# Designing a minibinder against a Rhizobium DUF982 protein

The target is a DUF982 domain-containing protein from Rhizobium, possibly just one domain of it. The site spans a helical surface, mixing hydrophobic side chains with arginines, and the loops beside it.

Target sequence: MGSVINVGFSLIWETPVVIHKGDFCTRAIDGPREALRYLQRDFGRRSGQLYWSAVYSCMMALRYRSAPELARKYFIIACGSARIDVD

Starting binder, 70 residues: DDEEEFRKKLQEIEKILKSFTDKEPLFDAVIRLFEFLHNFLNSSFFGDDEEIDELMDAIIRIFTEFIILD

Predicted complex (target, then binder):
Amino acid sequence: MGSVINVGFSLIWETPVVIHKGDFCTRAIDGPREALRYLQRDFGRRSGQLYWSAVYSCMMALRYRSAPELARKYFIIACGSARIDVD
Amino acid sequence: DDEEEFRKKLQEIEKILKSFTDKEPLFDAVIRLFEFLHNFLNSSFFGDDEEIDELMDAIIRIFTEFIILD
Repeated sequence: MGSVINVGFSLIWETPVVIHKGDFCTRAIDGPREALRYLQRDFGRRSGQLYWSAVYSCMMALRYRSAPELARKYFIIACGSARIDVD
Repeated sequence: DDEEEFRKKLQEIEKILKSFTDKEPLFDAVIRLFEFLHNFLNSSFFGDDEEIDELMDAIIRIFTEFIILD
């Protein structure tokens, strides 16, 4: 009998992506789980091919525990396409 | 037409997804559904459809319910 656990929920990036939204809003996204939450909850425009590619790559990283740095790359690209300032 | 058939298939899939009790098969089914929708969004027909974007967003919310937050 198998169980569904450990789909990469604790997977983190080597370097967080730091989001700067205005002078007062700074947020560190430390991995695909938090990136997906940001994309779902705080990313104003939830549409477009680059946005959904970031979502997909984060889901794949969480499911298969592979290529988390690729998901980071796509997340940064999606932020840039939405003119979100990141480091 | 292709859009109406697509929507009917999505409704059937959503019903099936809601019937799952095991998280691993549901998790895989959600990813496959998302991949299916993502492929349709790469076509000019579905690229700007607001209803499809809302469905994709709903699928993300189902997916995130399986992410342990604490």

All structures and outcomes here are computed, and none has been checked by experiment. A script picks the swaps, and each candidate is built on and compared with the incumbent, the best design so far. The first incumbent is the starting binder, which has no reliable modelled placement on the target.

## Along the binder's helices 2 and 3

The first candidate makes I60N and T64L in helix 3, where neither old residue has dependable contacts. Predicted binding is about the same. The placement remains uncertain, and the swaps are dropped.

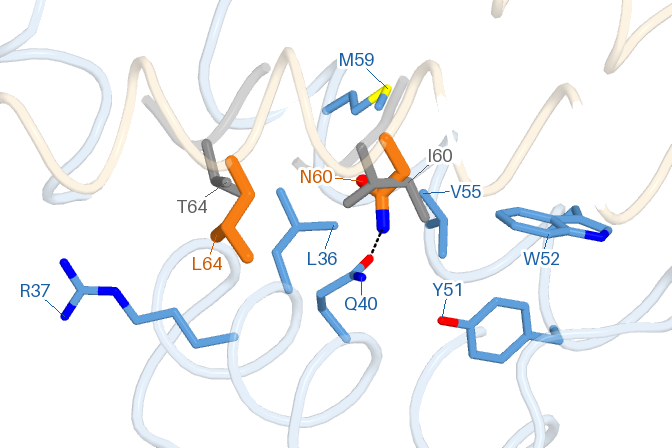
I60N and T64L near target L36, Q40 and W52, with old side chains gray, new ones orange and target residues blue. These views use one predicted model apiece and draw its polar contacts as dashes; the text counts only contacts that most of the models share.

Next come E35H in helix 2 and L69Y in the tail, again with no known contacts to lose. The pair is predicted to be harmless but no help. H35 packs and hydrogen bonds with target Y56, and Y69 does likewise with target R41, yet these contacts bring no advantage and the incumbent stays.

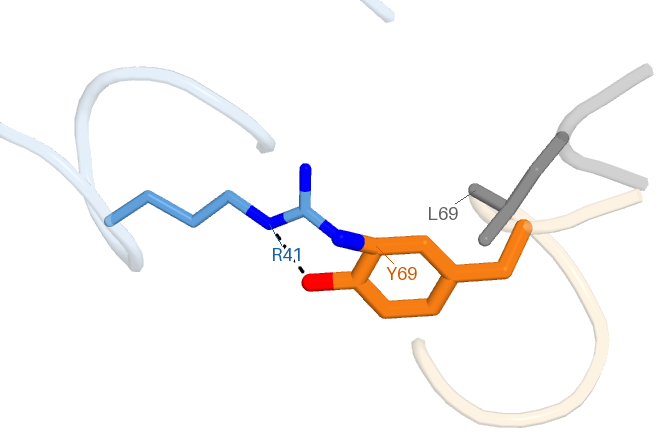
L69Y beside target R41, with the old binder laid onto the new pose.

R61S and F66L replace two more helix 3 residues with no established partners. There is no appreciable predicted gain or loss. With the binding position still unresolved, neither swap is kept.

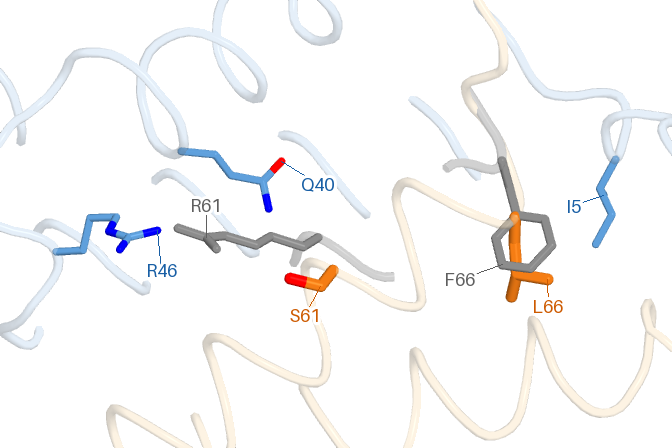
R61S and F66L with target I5, Q40 and R46.

H38Y in helix 2 comes with I60F in helix 3, both old residues lacking defined contacts. This candidate is predicted to stabilize the complex greatly and becomes the incumbent. Y38 packs against target W52 and S53 and hydrogen bonds to S53. F60 settles among target L36, L39, Q40, W52, V55 and M59. A ring filling that mostly hydrophobic hollow plausibly anchors the binder, though the two swaps share the credit.

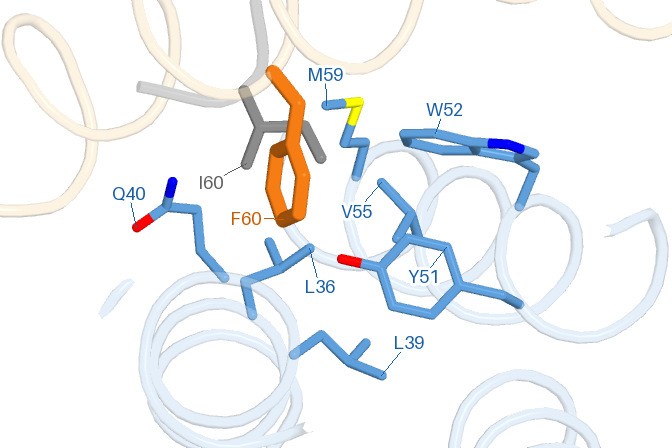
I60F among target L36, L39, Q40, W52, V55 and M59.

## The flanks near target R46, S53 and R63

F27K changes a helix 2 ring lying against target V7, L62 and R63. Alongside it, D57Y changes a helix 3 aspartate that touches target W52 and forms a salt bridge with R46. The result is a predicted loss. K27 only grazes R63, while Y57 keeps the packing but cannot pair charges. Both lost hydrophobic cover and the missing salt bridge probably count.

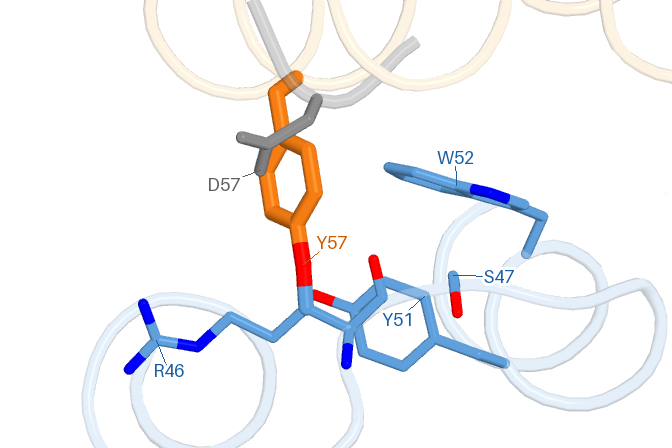
D57Y beside target R46 and W52.

In helix 2, E24R alters the salt-bridge partner of target R63, and Y38D replaces the tyrosine on target W52 and S53. This is a poorer predicted binder, so the incumbent holds. R24 puts a positive charge near R63, and D38 finds no lasting partner. Repulsion and the loss of the ring are both reasonable explanations.

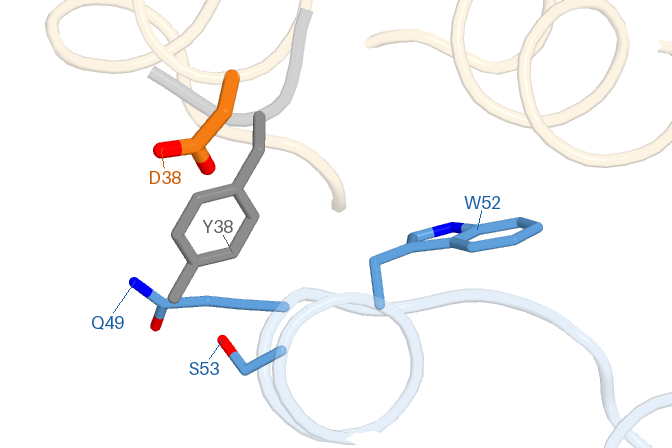
Y38D near target Q49, W52 and S53.

## Around target W52, Y56 and M59

I31L and R32I sit side by side in helix 2, where I31 touches target M59 and M60 and R32 has no consistent contact. The pair is predicted to be helpful and is carried forward. L31 keeps both methionines and also reaches target Y56 and R63, while I32 stays out of contact. Binder D70 gains a salt bridge to target R41. Leucine's shape may suit this patch better, but it is not tested alone.

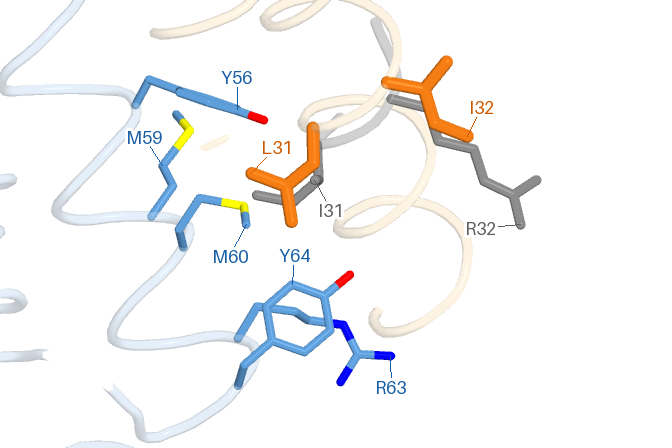
I31L and R32I near target Y56, M59, M60 and R63.

F34W enlarges a helix 2 ring that rests on target W52, V55, Y56 and M59, and T64N changes a helix 3 contact with target Q40. Together they are predicted to destabilize the complex severely, and are discarded. The binder no longer has a trustworthy placement. Tryptophan may be too bulky here, but there are no contacts to confirm that.

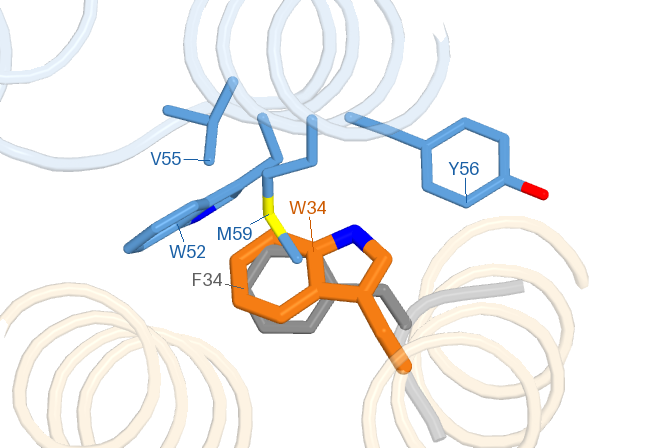
F34W with target W52, V55, Y56 and M59.

The helix 3 swaps M56H and D57S both involve residues touching target W52, with D57 also bridging to target R46. A large predicted loss follows. Both new residues still touch W52, but serine gives up R46 entirely. As with D57Y, losing the charge pair is a likely cost, and the more polar histidine may add to it.

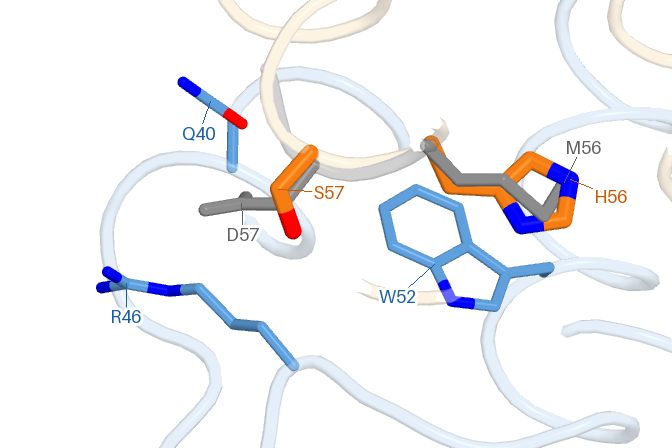
D57S and M56H beside target Q40, R46 and W52.

L31F replaces the leucine spanning target Y56, M59, M60 and R63, while F63S replaces a helix 3 ring on target L36 and M59. The candidate is a much poorer predicted binder. F31 retains only M59 and R63, and S63 scarcely reaches M59. Binder F27, V30 and F60 all lose M59 as well, suggesting that the shared packing around this methionine has loosened.

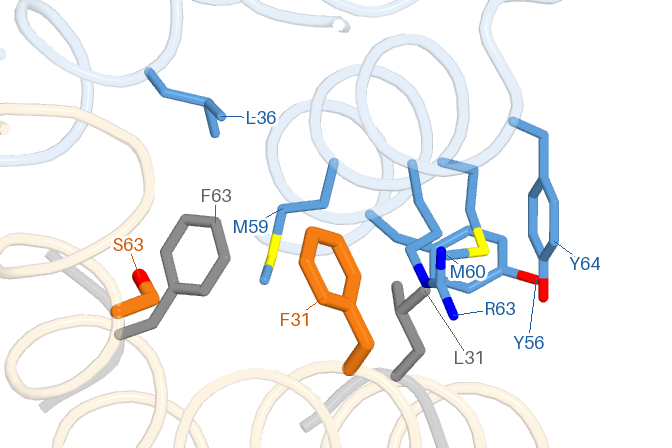
L31F and F63S around target L36, Y56, M59, M60 and R63.

F60A shortens the residue in the hollow between target L36 and W52. With it, D70N changes the terminal aspartate, which pairs with target R37 and R41. The combination is predicted to be very harmful. A60 manages only a backbone hydrogen bond to target Q40, and N70 has no persistent contact. Emptying the hollow and removing the salt bridges could each be costly.

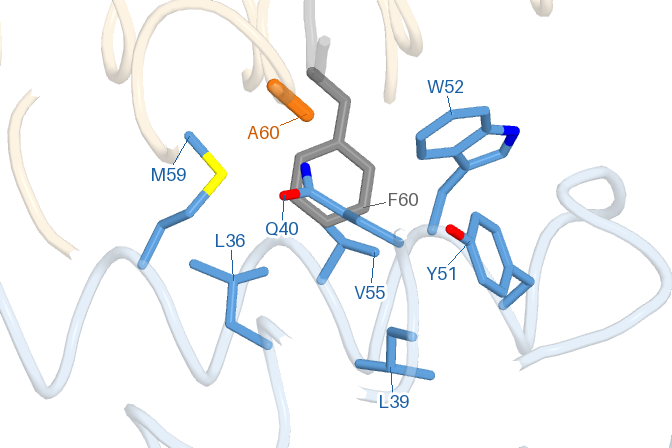
F60A among target L36, L39, Q40, W52, V55 and M59.

L31Y revisits the leucine over target Y56, M59, M60 and R63, and Y38F removes the hydroxyl that bonds to target S53. Predicted binding falls, leaving the incumbent in place. Y31 hydrogen bonds to the backbone of target M59 but loses Y56, and binder F27 and V30 again slip off M59. F38 packs without its hydrogen bond. Both rings tried at 31 seem to disturb their neighbours.

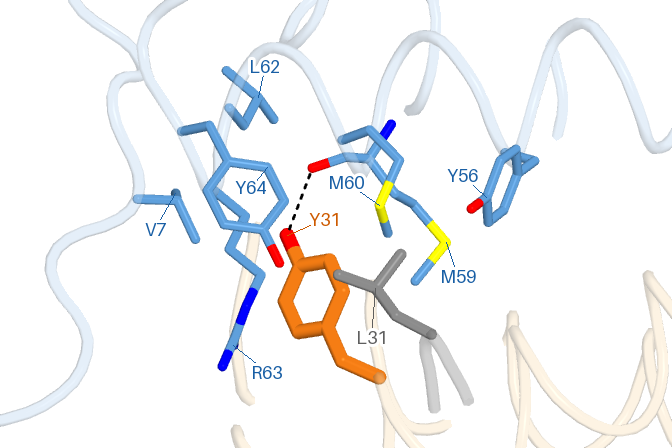
L31Y near target Y56, M59, M60 and R63.

## The binder's tail, the target's loops and the adjoining helices

M56F changes a helix 3 contact with target W52, and L69F a tail residue that just brushes target R33 and R37. The pair is predicted to destabilize the complex and is set aside. F56 still touches W52, and F69 packs on R37 while binder I68 loses it. The contacts offer little explanation beyond that exchange.

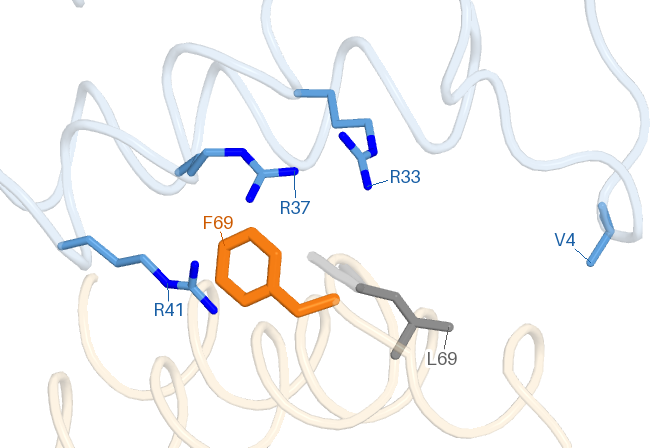
L69F near target R33, R37 and R41.

D53E lengthens a helix 3 aspartate that touches target S47 and hydrogen bonds to W52 and the G48 backbone. I67V trims a residue in faint contact with target I5. This too is a predicted loss. E53 keeps the hydrogen bonds, and V67 grazes target F9. Further off, binder L31 loses target Y56 and M60, and binder F27 loses M59, so a shift of the whole binder may be responsible.

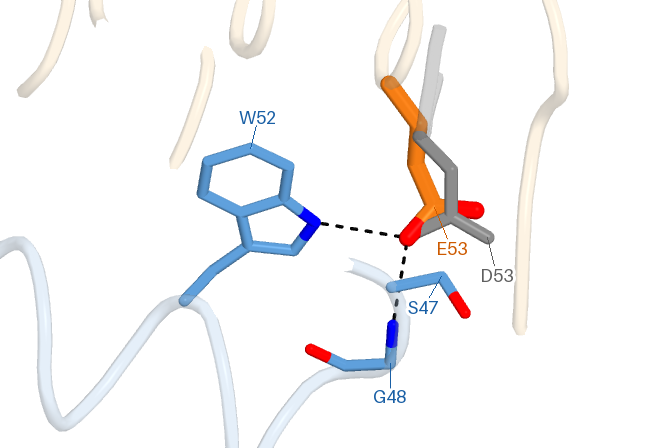
D53E beside target S47, G48 and W52.

I68L ends helix 3, where the isoleucine lies against target R33 and R37, and L69D changes the leucine skimming the same arginines. This candidate brings a predicted gain and takes over as incumbent. L68 keeps that packing, adding target L36 and a backbone hydrogen bond to R33. D69 forms salt bridges with target R37 and R41, while binder D70 lets go of R41. An acid probably suits this positive patch, although the leucine may contribute too.

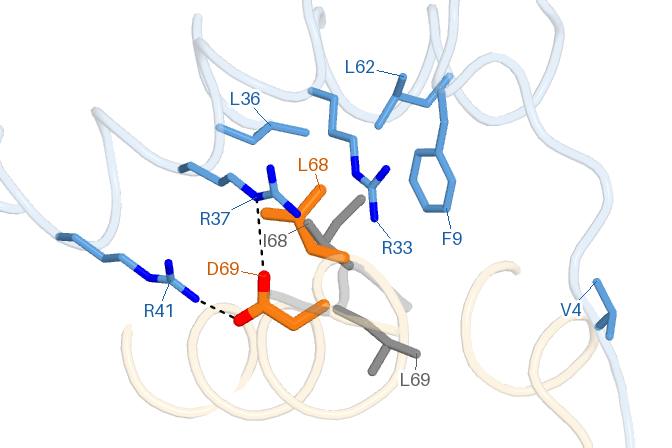
I68L and L69D with target R33, L36, R37 and R41.

F27L replaces the ring now touching target I5, V7, M59, L62 and R63. D53E again extends the aspartate at target S47, G48 and W52. The predicted loss is large, and both are dropped. E53 preserves its hydrogen bonds, but L27 reaches only target F9 and R63, and binder K23 loses target S3 and I5. Leucine, like lysine earlier, appears unable to cover the ring's patch.

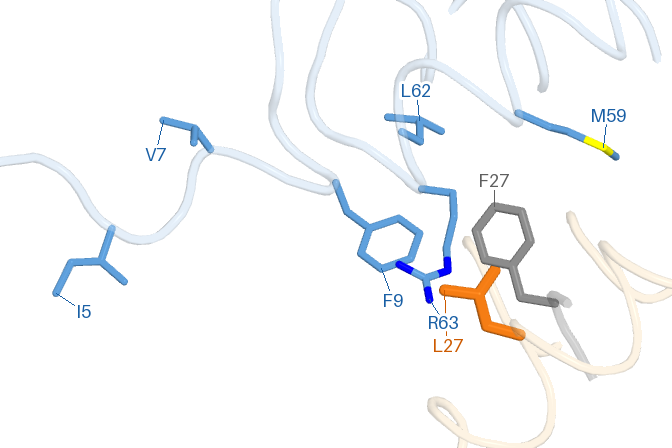
F27L among target I5, V7, F9, M59, L62 and R63.

D22E alters a loop residue lightly touching target M1 and S3, and F60L the ring lodged among target L36, L39, Q40, W52, V55 and M59. The swaps are predicted to be harmful and are not kept. E22 makes no stable contact, and L60 retains only Q40 and V55. Leucine probably underfills the hollow, though binder K23 and F27 also lose target I5.

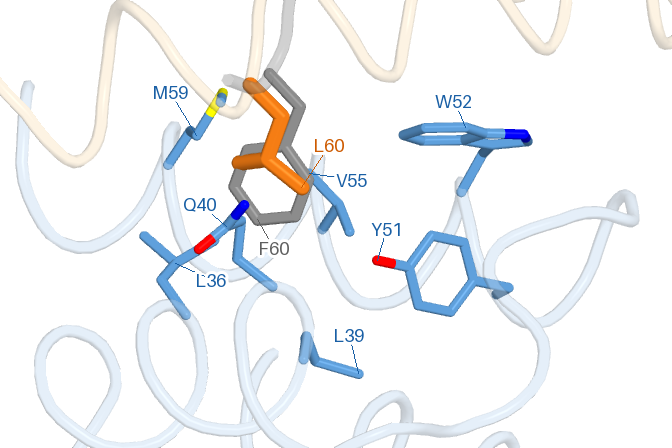
F60L among target L36, L39, Q40, W52, V55 and M59.

## The resulting interface

The best design carries I31L, R32I, H38Y, I60F, I68L and L69D. It is a far better predicted binder than the start, with a confidently modelled interface.

Final sequence: DDEEEFRKKLQEIEKILKSFTDKEPLFDAVLILFEFLYNFLNSSFFGDDEEIDELMDAIFRIFTEFILDD

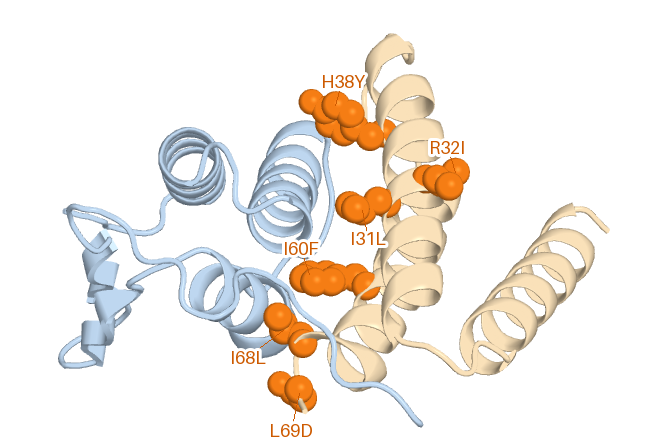
The final complex, with the target pale blue, the binder pale orange and side chains that differ from the start as orange spheres.

Since every candidate pairs two swaps, preferences at single positions are inferences. The predictions favor a hydrophobic core around target W52 and M59: phenylalanine at binder 60 to fill the hollow, phenylalanines at 27, 34 and 63 around it, and leucine at 31. At the edge they favor tyrosine at 38, which can both pack and hydrogen bond to target S53, with methionine at 56 and leucine at 68.

Around that core, the predictions favor acids facing the target's arginines: binder D57 at R46, D69 at R37 and R41, and negative charge near R63, supplied in the final model by binder D28. Aspartate is also preferred at binder 53, beside the target's G48 loop.

The predictions argue against shrinking the rings at binder 27, 60 or 63, adding bulk at 31 or 34, removing the charge at 57, or placing a positive residue next to target R63.